# Reading a minibinder's interface with a Band 7 domain protein

The starting design is a 93-residue minibinder that lays two helices against its target, a Band 7 domain-containing protein from Protostomia. Every structure and binding outcome here comes from computation, not experiment.

Target sequence: MTLQVESPCVYTSQGVPISVTGIAQVKIQGQNEDMLLTACEQFLGKQESEIQHIALVTLEGHQRAIMGSMTVEEIYKDRKKFSKQVFEVASSDLVNMGITVVSYTLKDIRDEE

Starting binder: SEQALRFGKWQAEAMVELPLEAIERGNRDVILRVLRRAIEFHERKARENPRVARRFRRRLRENRRAFERALRRFGDNPRIAAALRELLRIADQ

Folding the sequences together gives this model.
């Protein structure tokens, strides 16, 4: 599943407001039997809006936190570093819910005036 | 909302794919538990969100042959066979 991860008007480490759009590819984790059972329990008991909330809020929260830890120049010049940090932190959180992050890519950076 | 529906459809597809992965791995206890969870999912969604339940049934039909093969492979287990037959009935609703 492709997710558009929006973080509008977030202040960088310098206090500069920017907006970021990330693209995440996610899938259901079924690599072993414990993960299969975990995924079933998580997806069976939740409403659609709960699944949406948990997946997007987790991704958006980590994206925002990393934006706040970097300068605008770092995000522009080293998009791979930004994307790797979001990917690693989001992957560790979402695995507990039966969700694997396959990839995360920084799509767009917007200057907020 | 439209975004919540996208997640519900993804949820429905996952609840078909997890049984197929369990079937491929071949652990009978896990297969039975995952099949029963998929049946419970459809029962609940048929009442709560018919569009999500319809996506689940469509995904079952797309994988009908895999479930029919599983029924031949695991049909000596009456509980697994019953669960697979129930999913195949759901596919045709």
């Amino acid at each position: 599943m492709t997710l558009q991860v929006e973080s509008p008007c977030v202040y960088t480490s310098q206090g500069v407001p920017i907006s970021v759009t990330g693209i995440a590819q996610v899938k259901i984790q079924g690599q072993n039997e414990d993960m299969l059972l975990t995924a079933c329990e998580q997806f069976l008991g939740k409403q659609e809006s709960e699944i949406q909330h948990i997946a997007l809020v987790t991704l958006e929260g980590h994206q925002r936190a990393i934006m706040g830890s970097m300068t605008v120049e770092e995000i522009y010049k080293d998009r791979k570093k930004f994307s790797k940090q979001v990917f690693e932190v989001a992957s560790s959180d979402l695995v507990n819910m039966g969700i694997t992050v396959v990839s995360y890519t920084l799509k767009d950076i917007r200057d907020e005036e | 909302s439209e975004q919540a529906l996208r997640f519900g459809k993804w949820q429905a597809e996952a609840m078909v794919e997890l049984p197929l992965e369990a079937i491929e791995r071949g652990n009978r206890d896990v297969i039975l538990r995952v099949l029963r969870r998929a049946i419970e999912f459809h029962e609940r969604k048929a009442r709560e969100n018919p569009r999500v339940a319809r996506r689940f049934r469509r995904r079952l039909r797309e994988n009908r042959r895999a479930f029919e093969r599983a029924l031949r492979r695991f049909g000596d287990n009456p509980r697994i066979a019953a669960a697979l037959r129930e999913l195949l009935r759901i596919a045709d609703q």

The binder's first helix runs across a largely nonpolar target surface that includes Met1, Ile28, Phe43 and Ile51. Its second helix follows the target from Glu33 to Glu48. Mutations always refer to the binder, and each mutant is compared with the parent sequence, the best design so far.

## 1. A14S, M15W, N27K

The binder's Ala14 rests on target Ile28, Met15 on Cys40 and Phe43, and Asn27 hydrogen-bonds to Glu33. How do these mutations alter the predicted interaction?

It is greatly diminished, with no reliable pose. Polarity at 14 or bulk at 15 could disturb nonpolar packing, but this mutant cannot separate the causes.

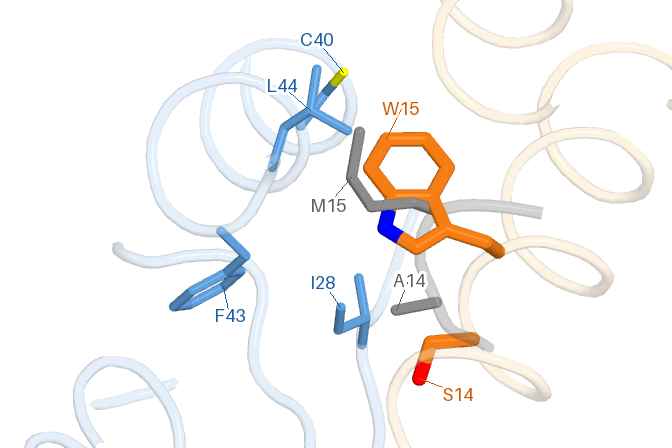
M15W and A14S near target Ile28, Cys40 and Phe43, with old side chains gray, new ones orange and target residues blue. Here and below, any dashes link polar atoms that lie close in one sampled model; a bond that most other predictions lack is treated as absent in the text.

## 2. M15W

The binder's Met15 lies against target Cys40 and Phe43. Is tryptophan alone a predicted gain, loss or wash?

A large loss, again without a dependable pose. The rigid indole probably cannot fit where flexible methionine does, which could suffice to explain the previous result.

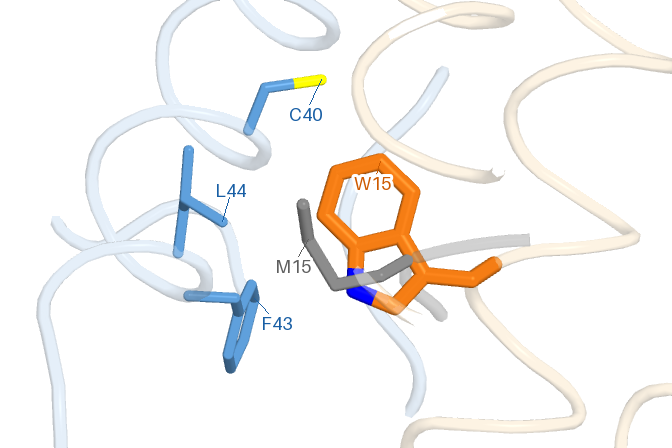
M15W beside target Cys40, Phe43 and Leu44.

## 3. A4L, F7W, Q11I, E48R

The binder's Ala4 backbone hydrogen-bonds to target Gln52, and Phe7 sits among Met1, Leu3, Ile51, Gln52, Ala55 and Leu56. Binder Gln11 packs against Phe43 and Ile51 and hydrogen-bonds to the Phe43 and Lys46 backbone, while binder Glu48 grazes Gln47. What is the predicted binding outcome?

A large improvement, and this mutant becomes the parent sequence. Leu4 meets target Glu48 and Ser49, Trp7 keeps the old ring's partners except Leu56, and Ile11 packs against Phe43, Glu48 and Ile51. Binder Arg48 makes no lasting contact. Added nonpolar packing plausibly outweighs the lost hydrogen bonds and some contacts shed by binder Trp10 and Val30, though no single mutation can be credited.

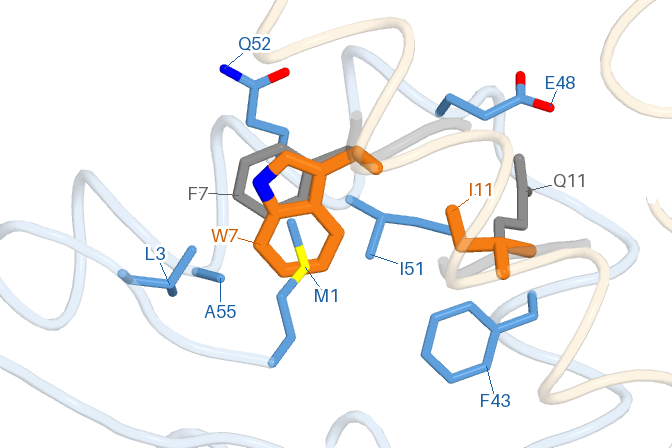
F7W and Q11I among target Met1, Leu3, Phe43, Ile51 and Ala55.

## 4. R37Y

The binder's Arg37 touches target Cys40 and forms a salt bridge with Glu41. Is the tyrosine mutant predicted to bind worse?

No, better, and it is carried forward. Tyr37 lies against Cys40, Glu41 and Leu44 and hydrogen-bonds to Glu41. Its ring probably covers this patch more snugly while retaining a polar link.

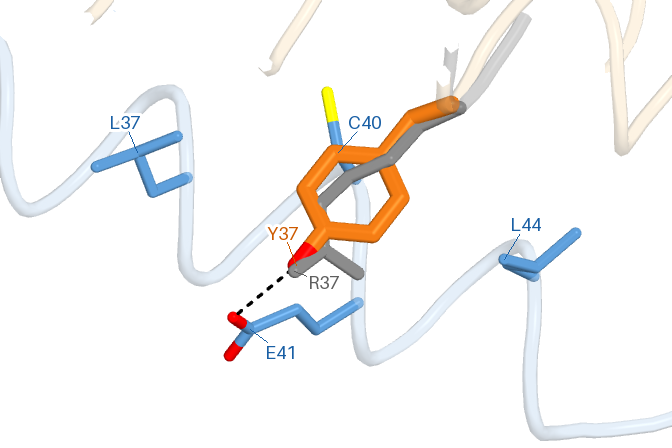
R37Y against target Cys40, Glu41 and Leu44.

## 5. L4V, A14P, L18Q

The binder's Leu4 touches target Ser49, Ala14 touches Ile28, and Leu18 nestles among Ile28, Leu36, Ala39 and Cys40. Is this mutant a predicted upgrade or downgrade?

A steep downgrade, with no trustworthy pose. Proline may kink the first helix, and glutamine would put an amide in a greasy pocket, but neither is tested alone.

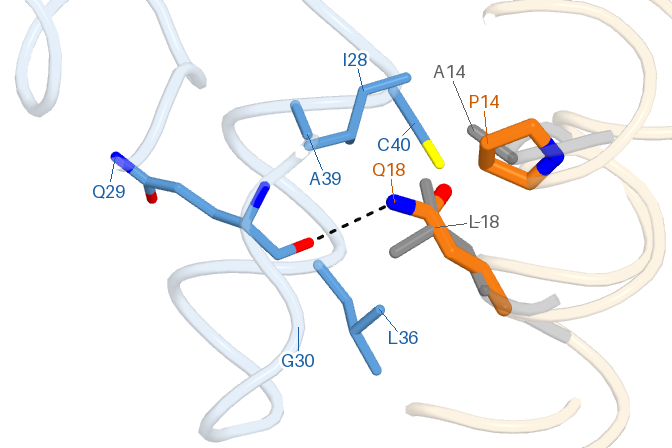
L18Q and A14P near target Ile28, Leu36, Ala39 and Cys40.

## 6. W7Y

The binder's Trp7 spans target Met1, Leu3, Ile51, Gln52 and Ala55. Is predicted binding preserved, improved or reduced with tyrosine?

Reduced. Tyr7 misses Ala55, and binder Ile11 loses contact with target Glu48. The larger indole seems to fill this site better.

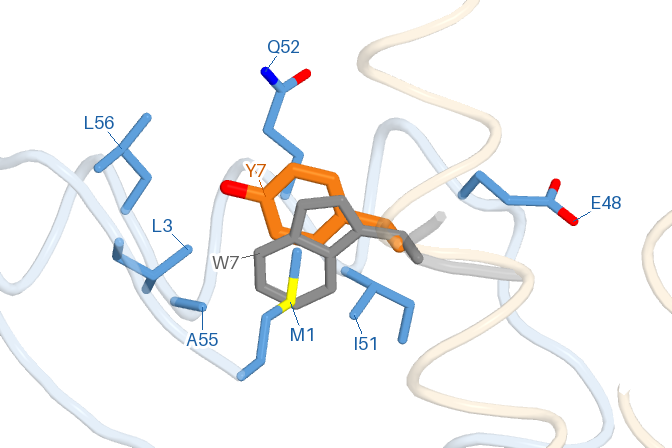
W7Y among target Met1, Leu3, Ile51, Gln52 and Ala55.

## 7. M15V, A22M, N49I

The binder's Met15 contacts target Cys40 and Phe43, while Ala22 and Asn49 only brush Leu36 and Glu48, respectively. What happens to the modelled interaction?

It is sharply diminished, and no convincing pose emerges. Short, branched valine may fit position 15 as poorly as bulky tryptophan, although either accompanying mutation could be responsible.

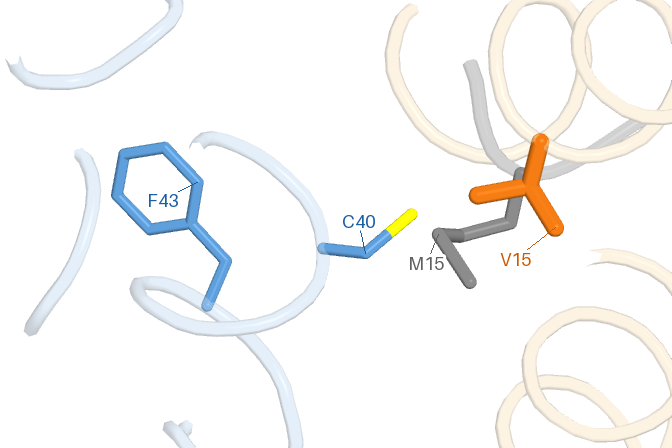
M15V beside target Cys40 and Phe43.

## 8. K45R

The binder's Lys45 forms a salt bridge with target Glu48. Should we expect a gain, loss or wash from arginine?

A wash, so the parent sequence stays. Arg45 keeps the bridge and adds hydrogen bonds to the target backbone at Phe43 and Lys46. These may merely replace bonds to water.

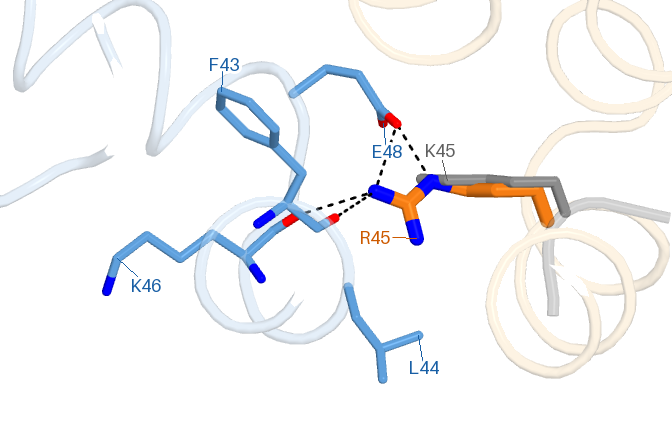
K45R near target Phe43, Lys46 and Glu48.

## 9. V30L

The binder's Val30 leans on target Glu33 and Leu37. What is the computed binding outcome with leucine?

No meaningful shift, and valine stays. Leu30 has the same partners, so its extra carbon apparently adds little. Elsewhere, binder Arg25 reaches target Asn32 while Met15 slips off Cys40.

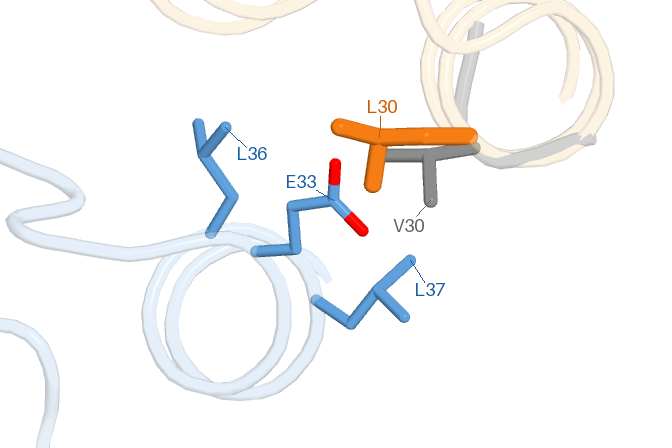
V30L beside target Glu33, Leu36 and Leu37.

## 10. R6F, L18W, R25Y, K45R

The binder's Arg6 touches target Met1 and hydrogen-bonds to the Thr2 backbone, and Arg25 bonds to the backbone of Gly30 and Gln31. Binder Leu18 occupies the pocket between Ile28 and Cys40, and Lys45 pairs with Glu48. Is this mutant predicted to bind worse?

Yes, far worse, with no credible pose. K45R is neutral alone, so suspicion falls on crowding by Trp18 or the loss of the arginines' backbone bonds.

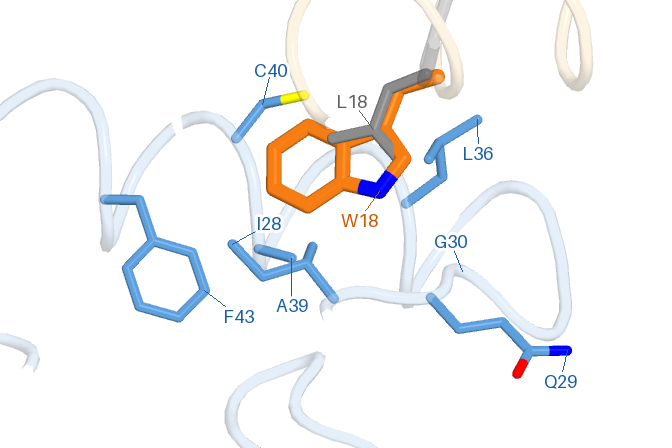
L18W among target Ile28, Leu36, Ala39 and Cys40.

## 11. W7F, E21A, Y37R

The binder's Trp7 reaches from target Met1 to Ala55, Glu21 rests on Leu36, and Tyr37 covers Cys40, Glu41 and Leu44. Does the prediction show an upgrade or a downgrade?

A large downgrade. Phe7 misses Ala55, Ala21 scarcely reaches Leu36, and Arg37 regains its salt bridge to Glu41 while touching Cys40 and Leu44. Undoing the favorable R37Y and shrinking the ring at 7 probably both contribute, despite new contacts from binder Lys45 and Asn49 to target Glu48.

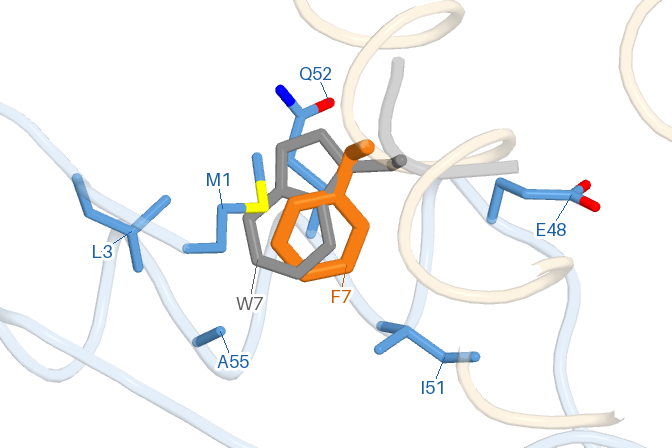
W7F among target Met1, Leu3, Ile51, Gln52 and Ala55.

## 12. N49R

The binder's Asn49, in a loop, makes only glancing contact with target Glu48. Does arginine preserve, improve or reduce predicted binding?

It preserves it, and the parent sequence is unchanged. Arg49 forms a salt bridge with Glu48, perhaps worth little because binder Lys45 already pairs with that charge.

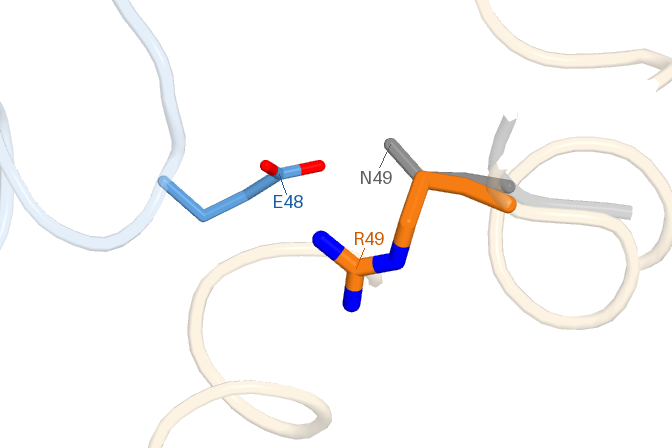
N49R beside target Glu48.

## 13. Q3K, R6G, E21V, R44Q

The binder's Gln3 grazes target Gln52, Arg6 holds Met1 and the Thr2 backbone, and Glu21 touches Leu36. Binder Arg44 packs against target Leu44 and hydrogen-bonds to its backbone. How does the computed interaction change?

It is greatly diminished. Lys3 and Val21 keep similar contacts, but Gly6 and Gln44 hardly reach the target, and binder Asn27 and Val30 lose Glu33 and Leu37, respectively. Removing the arginines' backbone bonds is a plausible cause, and glycine may also loosen the helix.

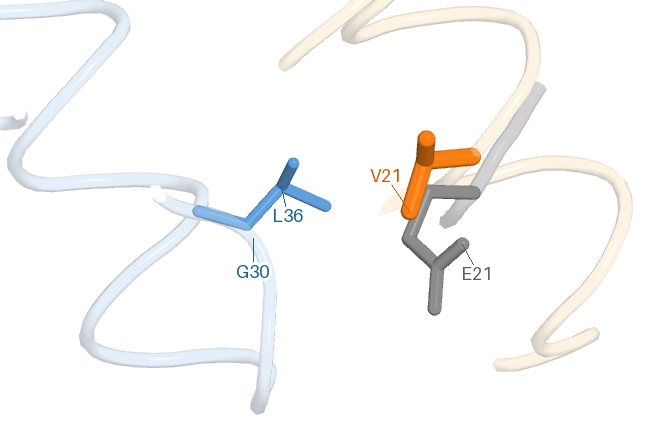
E21V near target Gly30 and Leu36.

## 14. Q3E, E21K, N27K

The binder's Gln3 skims target Gln52, Glu21 lies on Leu36, and Asn27 hydrogen-bonds to Glu33. Is the prediction a gain, loss or wash?

A gain, giving a new parent sequence. Glu3 and Lys21 keep their predecessors' contacts, and Lys27 touches Glu33 without the hydrogen bond. Binder Arg33 gains a salt bridge to target Glu41 and Leu4 reaches Glu48, while Met15 loses Cys40 and Arg25 loses Gly30. These contacts offer no clear explanation, though added positive charge near the acidic target helix may help.

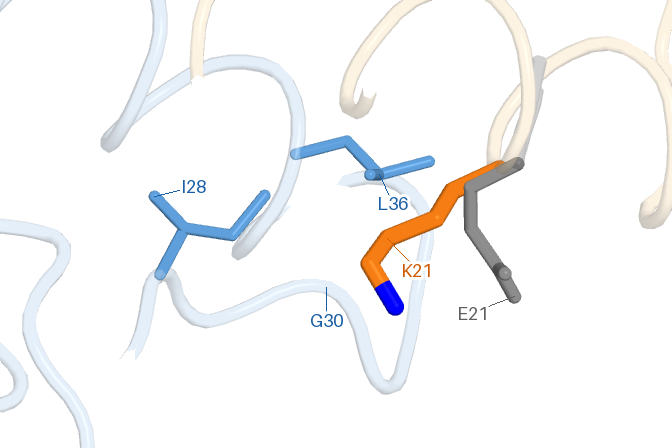
E21K near target Ile28, Gly30 and Leu36.

## 15. S1D, A14S, M15W

The binder's Ser1 has no stable target contact, Ala14 sits on target Ile28, and Met15 on Phe43. What binding outcome is predicted?

A large reduction, with no reliable pose. M15W does similar damage alone in mutant 2, so it is the likeliest cause, and the other mutations cannot be judged.

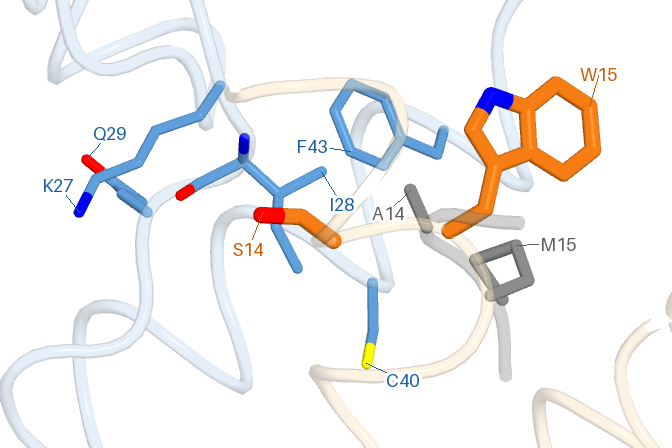
M15W and A14S, laid onto the earlier design's pose, near target Ile28, Cys40 and Phe43.

## 16. K45R

The binder's Lys45 still pairs with target Glu48. In this parent sequence, is arginine expected to bind worse?

No, about equally, so lysine stays. Arg45 bridges to and packs against Glu48 and bonds to the Phe43 and Lys46 backbone, while binder Val30 loses Leu37. Either positive side chain appears sufficient.

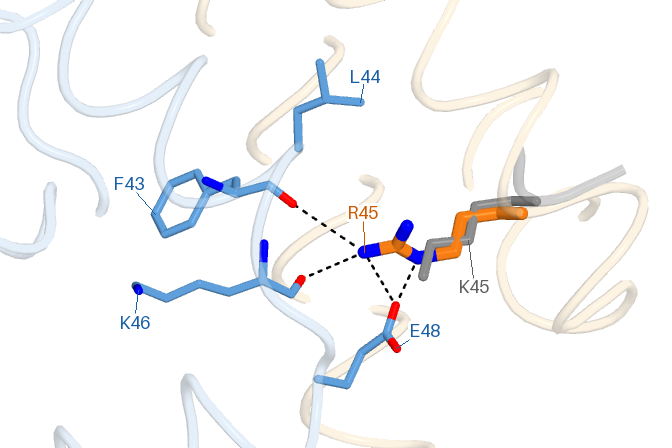
K45R beside target Phe43, Lys46 and Glu48.

## What this target wants from a binder

The best design is mutant 14, carrying Q3E, A4L, F7W, Q11I, E21K, N27K, R37Y and E48R. It has a confidently modelled interface and is predicted to bind far better than the starting design.

Final binder: SEELLRWGKWIAEAMVELPLKAIERGKRDVILRVLRYAIEFHERKARRNPRVARRFRRRLRENRRAFERALRRFGDNPRIAAALRELLRIADQ

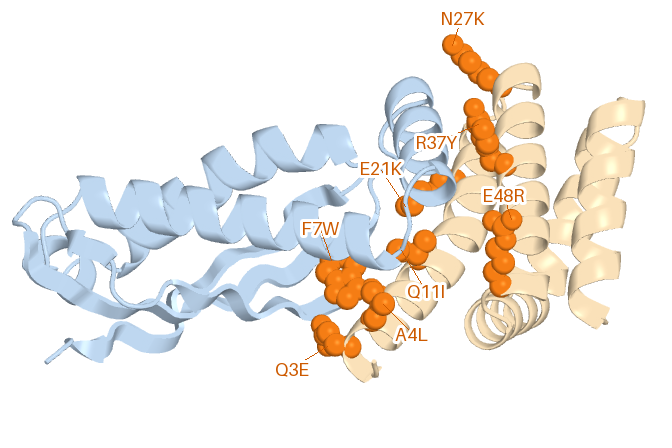
The final complex, with the target pale blue, the binder pale orange and side chains that differ from the start as orange spheres.

The predictions favor a nonpolar stripe along the binder's first helix. Trp7 fills the site between target Met1 and Ala55, Ile11 and Met15 cover Phe43, and Ala14 and Leu18 meet Ile28. Leu4 and Trp10 add packing, although Leu4 and Ile11 are introduced only within a group and Trp10 is never varied. On the second helix, tyrosine is preferred to arginine at 37, over target Cys40, Glu41 and Leu44.

Around this core, the predictions favor keeping binder Arg6, Arg25 and Arg44, which bond to the target backbone, and accept lysines at 21 and 27, though all this evidence comes from combined mutations. Binder position 30 takes valine or leucine and position 45 lysine or arginine, while extra polar bonds from 45 or 49 bring no clear benefit.

The clearest things to avoid are tryptophan at binder position 15 and tyrosine in place of Trp7. Mutants with proline or serine at 14, valine at 15, or glutamine or tryptophan at 18 also have much weaker predicted binding, though those mutations are never isolated.